A nanobody against a HicB family antitoxin, mutation by mutation

The surface that this nanobody covered lay across strands, loops and a helical stretch of its target, a bacterial HicB family antitoxin. It mixed hydrophobic side chains with polar and charged ones, many of them acidic.

The target sequence: MLKYKEYIGNNIEYDAEGKIFTGEVLGLRTVLTFQGRTPEEVETSFKETIDLYIEMCKQDDVSPERPYSGKFNVRIPPELHREIALQASAEKMSINDWAIKAFEKAVQ

The starting nanobody: QLQLVESGGGLVQAGGSMRLSCAASGTLIPNLMGWHRQAPGKQRELVAKIFAEFTSYDDSVKGRFTISRDNTKNTVYLQMNSLKVEDTAVYYCAAFVFGAKSDEYWGQGTQVTVSS

Modelled complex:
């Protein structure tokens, strides 16, 4: 796992035909990959790819996409949706705040 | 290894159009590709580049030239419209692979001549 400027590089695999390691930047809709034949090349490729991505975003006057925005959609059974809404209402909180607490408990 | 093969150059009258192609082959997969040109007696200059979904152009060609990529063929194109005599140059396809020891790859170039 590689980290640079809030971006995460992972899924590093060895391609035996090219004798090269390849990886990808996680959590973006834009597909960004990096590659190298040594650990140093892989790390350099990752950082330079991120730096160019940020530069191109600035040139287009677009904010760089942050990995794992904190927003995602789920589809749940209608009965579970009702139970969550009832519990959130009973605790005087939004469904979103209720879900945050539930997620925090589940990932600890 | 990365190899770049250019095609599409030639003679065209001012105001005309021309399309250049650059096919990339080999085991390396470049993230950044582009076109440069070198006019007689001048230094090589960037014309256009493409990175993921982003494109960028030299001011002298904006609105006239379009760079595009066919992901299924690993081929980059330069569509040149409203050509001017000053666009006369050798056009080079370039690819850059970040972090590699030799990170710049160039084609042999294709001549574009714009006659008045």
């Amino acid at each position: 796992m590689l980290k640079y400027k809030e971006y995460i590089g992972n899924n590093i695999e060895y391609d035996a035909e090219g004798k090269i390691f390849t990886g990808e930047v996680l959590g973006l809709r834009t597909v960004l990959t990096f590659q190298g034949r040594t650990p140093e090349e892989v790390e350099t490729s990752f950082k330079e790819t991120i730096d160019l991505y940020i530069e191109m975003c600035k040139q287009d006057d677009v904010s760089p996409e942050r990995p794992y925005s904190g927003k995602f959609n789920v589809r749940i059974p209608p009965e579970l949706h009702r139970e969550i809404a009832l519990q959130a209402s009973a605790e005087k909180m939004s469904i979103n705040d209720w879900a945050i607490k539930a997620f925090e408990k589940a990932v600890q | 290894q990365l190899q770049l093969v250019e095609s599409g150059g030639g003679l065209v009258q001012a105001g005309g159009s021309m399309r250049l192609s650059c096919a990339a082959s080999g085991t390396l997969i470049p993230n950044l590709m582009g076109w440069h040109r070198q006019a007689p007696g001048k230094q090589r200059e960037l014309v256009a580049k493409i990175f993921a979904e982003f494109t960028s152009y030299d001011d002298s060609v904006k609105g006239r030239f379009t760079i595009s990529r066919d992901n299924t063929k690993n081929t980059v194109y330069l569509q040149m419209n409203s050509l001017k005599v000053e666009d006369t140059a050798v056009y080079y396809c370039a690819a850059f692979v970040f972090g590699a020891k030799s990170d710049e790859y160039w084609g042999q170039g294709t001549q574009v001549t714009v006659s008045s």

The structures you will hear about were computed rather than measured, and so was every outcome, which came from comparing predicted interfaces. Residues are numbered sequentially along each chain, not by an antibody scheme. Each candidate was built on the best design so far, which I will call the reference, and compared with it.

At the start, the binder's CDR1 loop hydrogen-bonded to target T33 and Q35, its CDR2 lay around target T30 and Y53, and its CDR3 reached target S45 and E48.

When L28D was put into CDR1, predicted affinity for the target held about level. The leucine had only grazed target I20, Q35 and R37, and the aspartate found no lasting partner. A few contacts came and went elsewhere. Probably the leucine had contributed too little to be missed, and the starting design remained the reference.

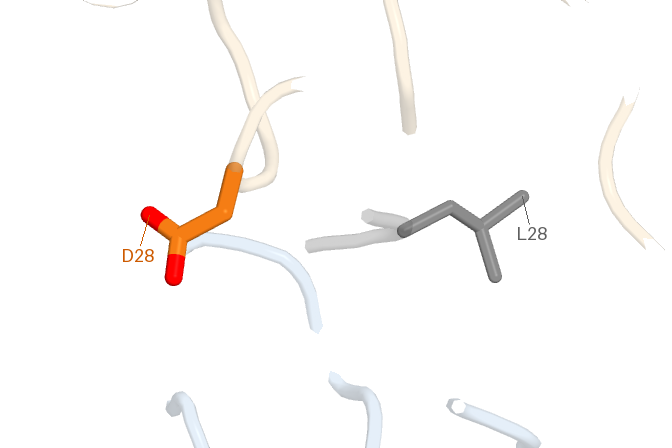
L28D, with the old binder laid onto the new pose and no target residue near enough to draw; close-ups show old side chains in gray, new ones in orange and target residues in blue. In every panel, a dashed line is a polar contact in that particular model; a bond that most other predictions lack is treated as absent in the text.

Predicted affinity after L32I in CDR1, with F51N and A52H in CDR2: sharply reduced. Binder L32 had rested on target L52, binder F51 had sat among target L32, T49, L52 and Y53, and binder A52 had made only glancing contact. The candidate could not be placed reliably, so its contacts were unknown. Putting polar asparagine into that hydrophobic patch was a plausible cause, but the three effects could not be separated.

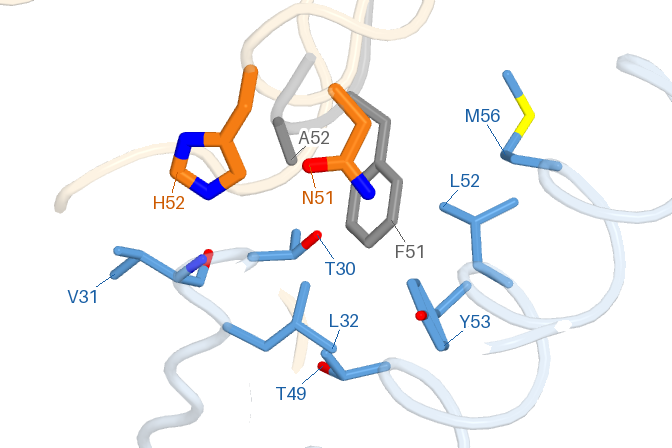
F51N and A52H, laid onto the earlier design's pose, with target T30, V31, L32, T49, L52, Y53 and M56.

With E53D and F54V in CDR2 and G99N in CDR3, modelled binding weakened. The aspartate preserved the hydrogen bond to target T30. The valine still met target Y53, M56 and C57 but no longer reached D60, and the asparagine made only faint contacts where the glycine backbone had bonded to target E48. Either loss might have mattered, and extra packing by binder K49, F51 and A52 did not rescue the candidate.

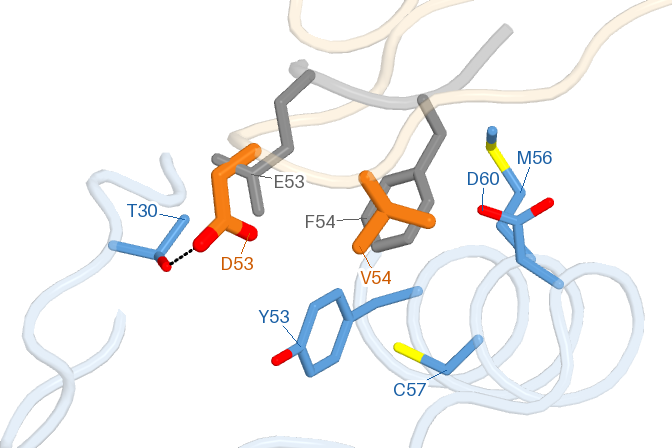
F54V and E53D, with target T30, Y53, M56, C57 and D60.

G99L left the nanobody an about equally good binder in the prediction. The backbone hydrogen bond to target E48 went, while the leucine settled against target Q35 and E41. That looked like an even trade, and the reference stayed as it was.

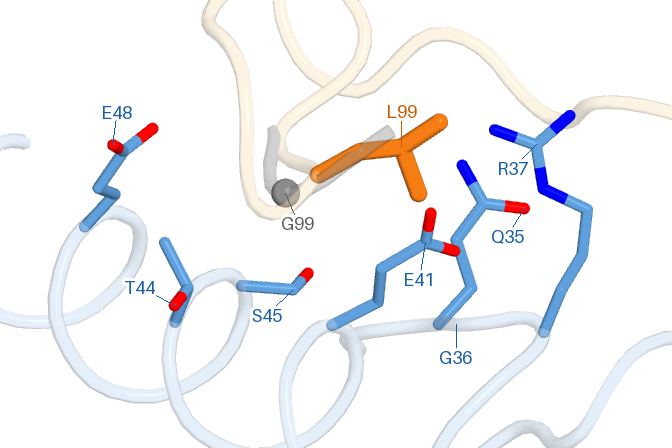
G99L, with target Q35, E41, E48 and their neighbours.

In comparison to the reference, the candidate carrying G99H showed a loss of predicted affinity. It too gave up the bond to target E48, but the histidine merely brushed the surrounding surface. Unlike leucine, it seemed to offer no packing in return.

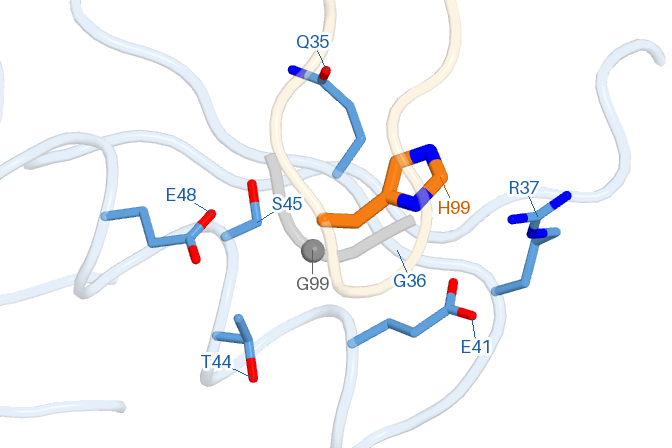
G99H, with target Q35, E41, E48 and their neighbours.

When L28F was put into CDR1, predicted affinity rose. Where the leucine had hardly reached the target, the phenylalanine lay against I20, T22 and Q35 on its strands, which probably suited a broad, flat ring. The binder also shifted: its Q1 gained a backbone hydrogen bond with target E17, its T27 bonded to target D15, and its I29 backbone switched from target Q35 to T33. This candidate became the reference.

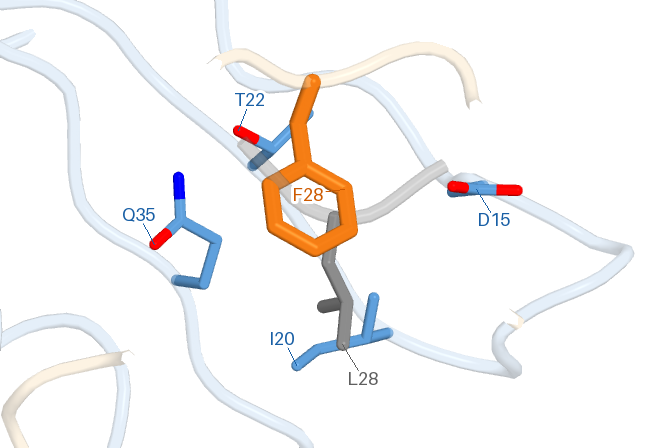
L28F, with the old binder laid onto the new pose, beside target D15, I20, T22 and Q35.

Computed affinity after F98Y, G99N and A100G, all in CDR3: improved. The tyrosine kept the backbone bond to target S45 but lost the phenylalanine's packing on target T49 and L52. The asparagine retained the backbone bond to target E48, added a hydrogen bond to the backbone of target Q35, and leaned on target E41 and S45. Replacing a loosely engaged alanine, binder G100 also bonded to target E48, and binder K101 formed a salt bridge with target E41.

Glycine's flexibility may have let this polar network form, but no single mutation could take the credit, and G99N had already appeared in a losing combination. All three were carried forward in the new reference.

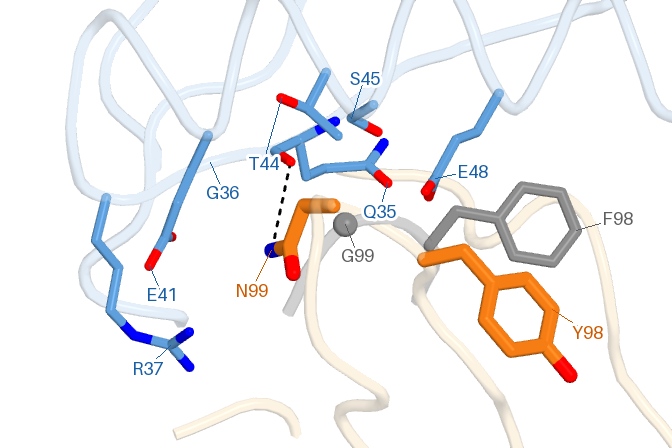
G99N and F98Y, with target Q35, E41, S45, E48 and their neighbours.

With Y105V in CDR3, predicted binding weakened greatly. The tyrosine had hydrogen-bonded to target R37, whereas valine, short and without a hydroxyl, made no stable contact. The bonds from binder N31 to target T49 and from binder G100 to target E48 also went, suggesting that the tyrosine had helped position the loops.

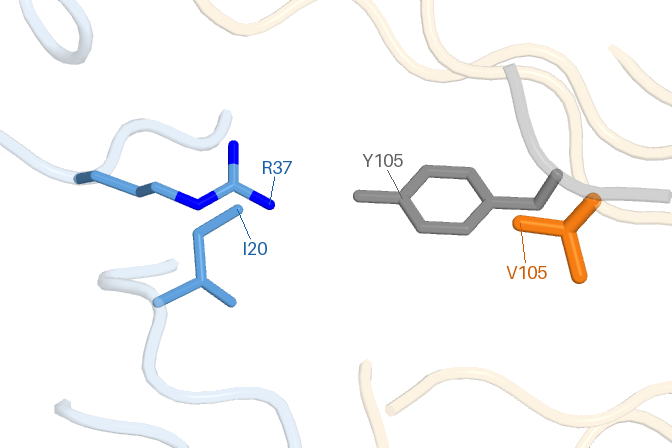
Y105V, with target I20 and R37.

F54G, together with the reversions N99G and G100A, left the nanobody a far weaker binder by prediction. In the reference, binder F54 had covered target Y53, M56, C57, D60 and V62, while binder N99 and G100 had supplied hydrogen bonds around target Q35 and E48. No trustworthy pose emerged for the candidate, perhaps because two parts of the interface were disturbed at once.

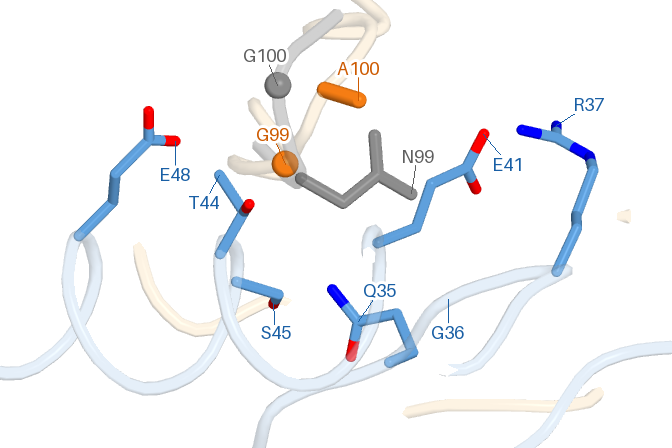
N99G and G100A, with target Q35, E41, S45, E48 and their neighbours.

Against the reference, the candidate carrying F51M, A52W and F54I in CDR2 showed a large loss of predicted affinity. The methionine kept the old ring's partners, and the tryptophan pressed on target V31, L32 and T33, where alanine had done little. The isoleucine met target T30, Y53 and M56 but let go of C57, D60 and V62. The binder moved, losing its hydrogen bonds to target D15 and E17. Hydrophobic side chains of different shapes apparently could not stand in for the original set.

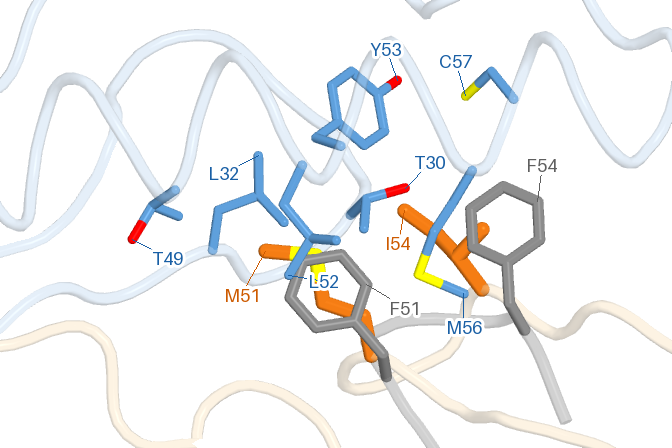
F51M and F54I, with target T30, L32, T49, L52, Y53, M56 and C57.

When F54V alone was put into the binder, predicted affinity fell steeply. The valine still touched target M56, C57 and D60, but lost Y53 and V62, and the distant bonds to target D15 and E17 went again. This isolated position 54, where a large aromatic ring seemed necessary to span the patch.

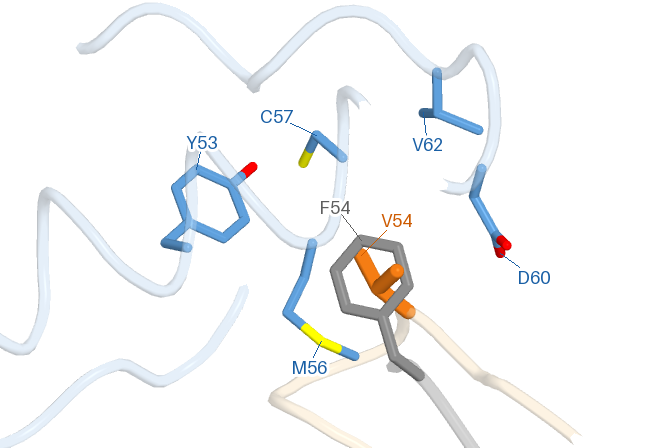
F54V, with target Y53, M56, C57, D60 and V62.

Expected affinity after A52I in CDR2: reduced. The alanine had only skimmed target T30 and L32, while the isoleucine packed against both and against target Y53. Yet binder Q1, T27 and N31 each lost a hydrogen bond. Added bulk here may have eased the binder away from its other partners.

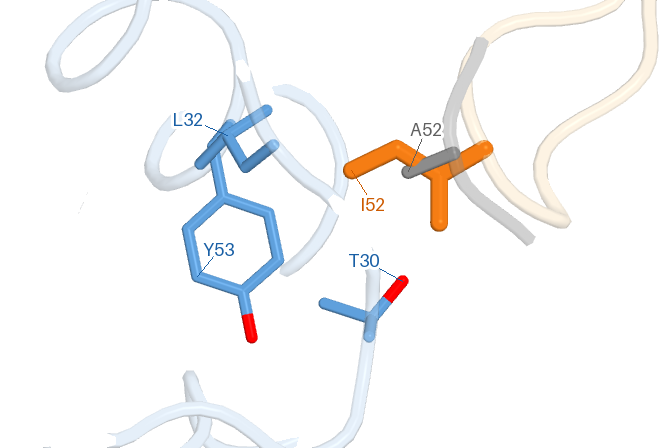
A52I, with target T30, L32 and Y53.

With Y105E, modelled binding became much weaker. You might have expected glutamate to pair with target R37, but it made no persistent contact, and the tyrosine's hydrogen bond was gone. Binder Y98 lost its bond to target S45 and now lay against target I20 and G36. As with valine, removing the tyrosine appeared to unsettle CDR3.

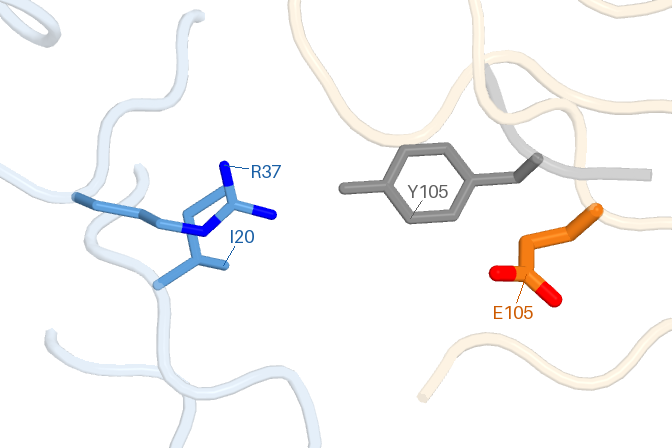
Y105E, with target I20 and R37.

G26V, E53I and V97T, one in each CDR, left the nanobody a weaker binder in the model. The valine rested on target D15, which the glycine had scarcely reached, and position 97 stayed only loosely near target Q35. The isoleucine could not keep the glutamate's hydrogen bond to target T30, and binder N99 lost its packing on target S45. The missing bond was a reasonable suspect, though E53I was never tried alone.

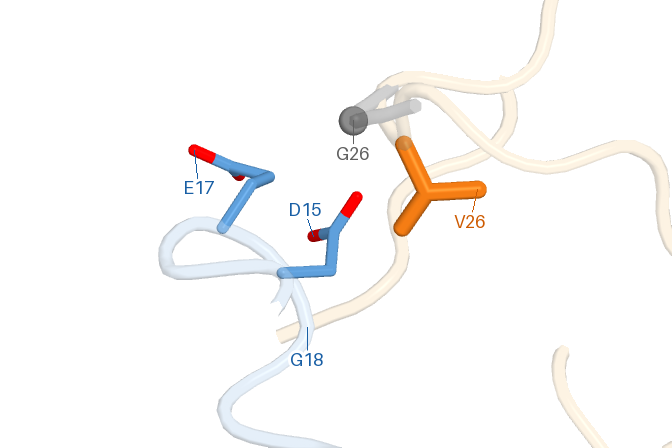
G26V, with target D15, E17 and G18.

Compared with the reference, the candidate carrying N99V showed a loss of computed affinity. The valine lay against target I20, Q35 and G36, giving up the asparagine's hydrogen bonds to target Q35 and E48. Binder G100 lost its hydrogen bond too, and binder K101 its salt bridge. Nonpolar packing seemed a poor exchange for that network.

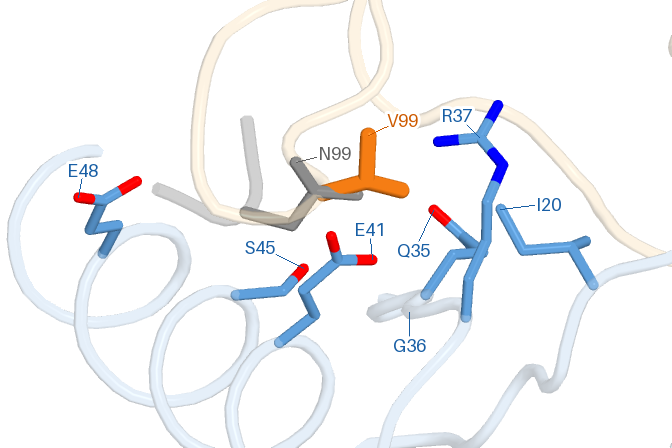
N99V, with target I20, Q35, G36, R37, E41, S45 and E48.

When S102K was put into CDR3, predicted affinity rose. Neither the serine nor the lysine held a steady contact with the target, so the contacts did not explain the gain. Longer-range attraction to the acidic surface was one possibility. The mutation was kept.

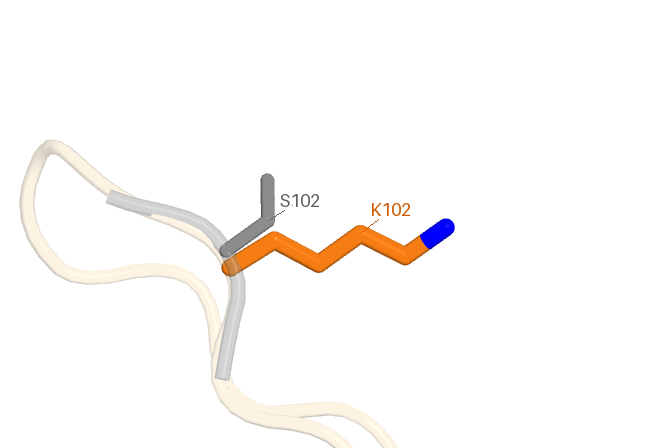
S102K, with no target residue near enough to draw.

That candidate was the best overall. It carried L28F, F98Y, G99N, A100G and S102K, its interface was modelled with confidence, and it was predicted to bind far better than the starting design.

Its sequence: QLQLVESGGGLVQAGGSMRLSCAASGTFIPNLMGWHRQAPGKQRELVAKIFAEFTSYDDSVKGRFTISRDNTKNTVYLQMNSLKVEDTAVYYCAAFVYNGKKDEYWGQGTQVTVSS

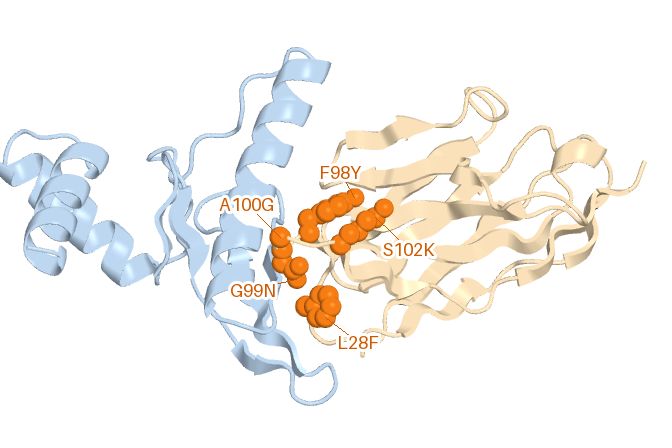
The whole final complex, with the target in pale blue, the binder in pale orange and the side chains that differ from the start as orange spheres.

So what did this target want from a binder? The predictions favored aromatic rings on two patches: binder F28 on the strands at target I20, T22 and Q35, and binder F51 and F54 on the hydrophobic surface around target Y53 and M56. The evidence was direct for F28 and F54, whereas F51 was only changed in combinations. Between the CDR2 rings, they favored a small residue at 52 and, more tentatively, a hydrogen-bonding partner for target T30 at 53.

In CDR3 they favored polar contacts: Y98, N99 and G100 as a group bonding to target Q35, S45 and E48, with binder K101 paired to target E41, a lysine at 102 and a tyrosine at 105. The changes to avoid, by these predictions, were shrinking 54, adding bulk at 52, placing histidine or valine at 99, and trading the tyrosine at 105 for a small or acidic side chain.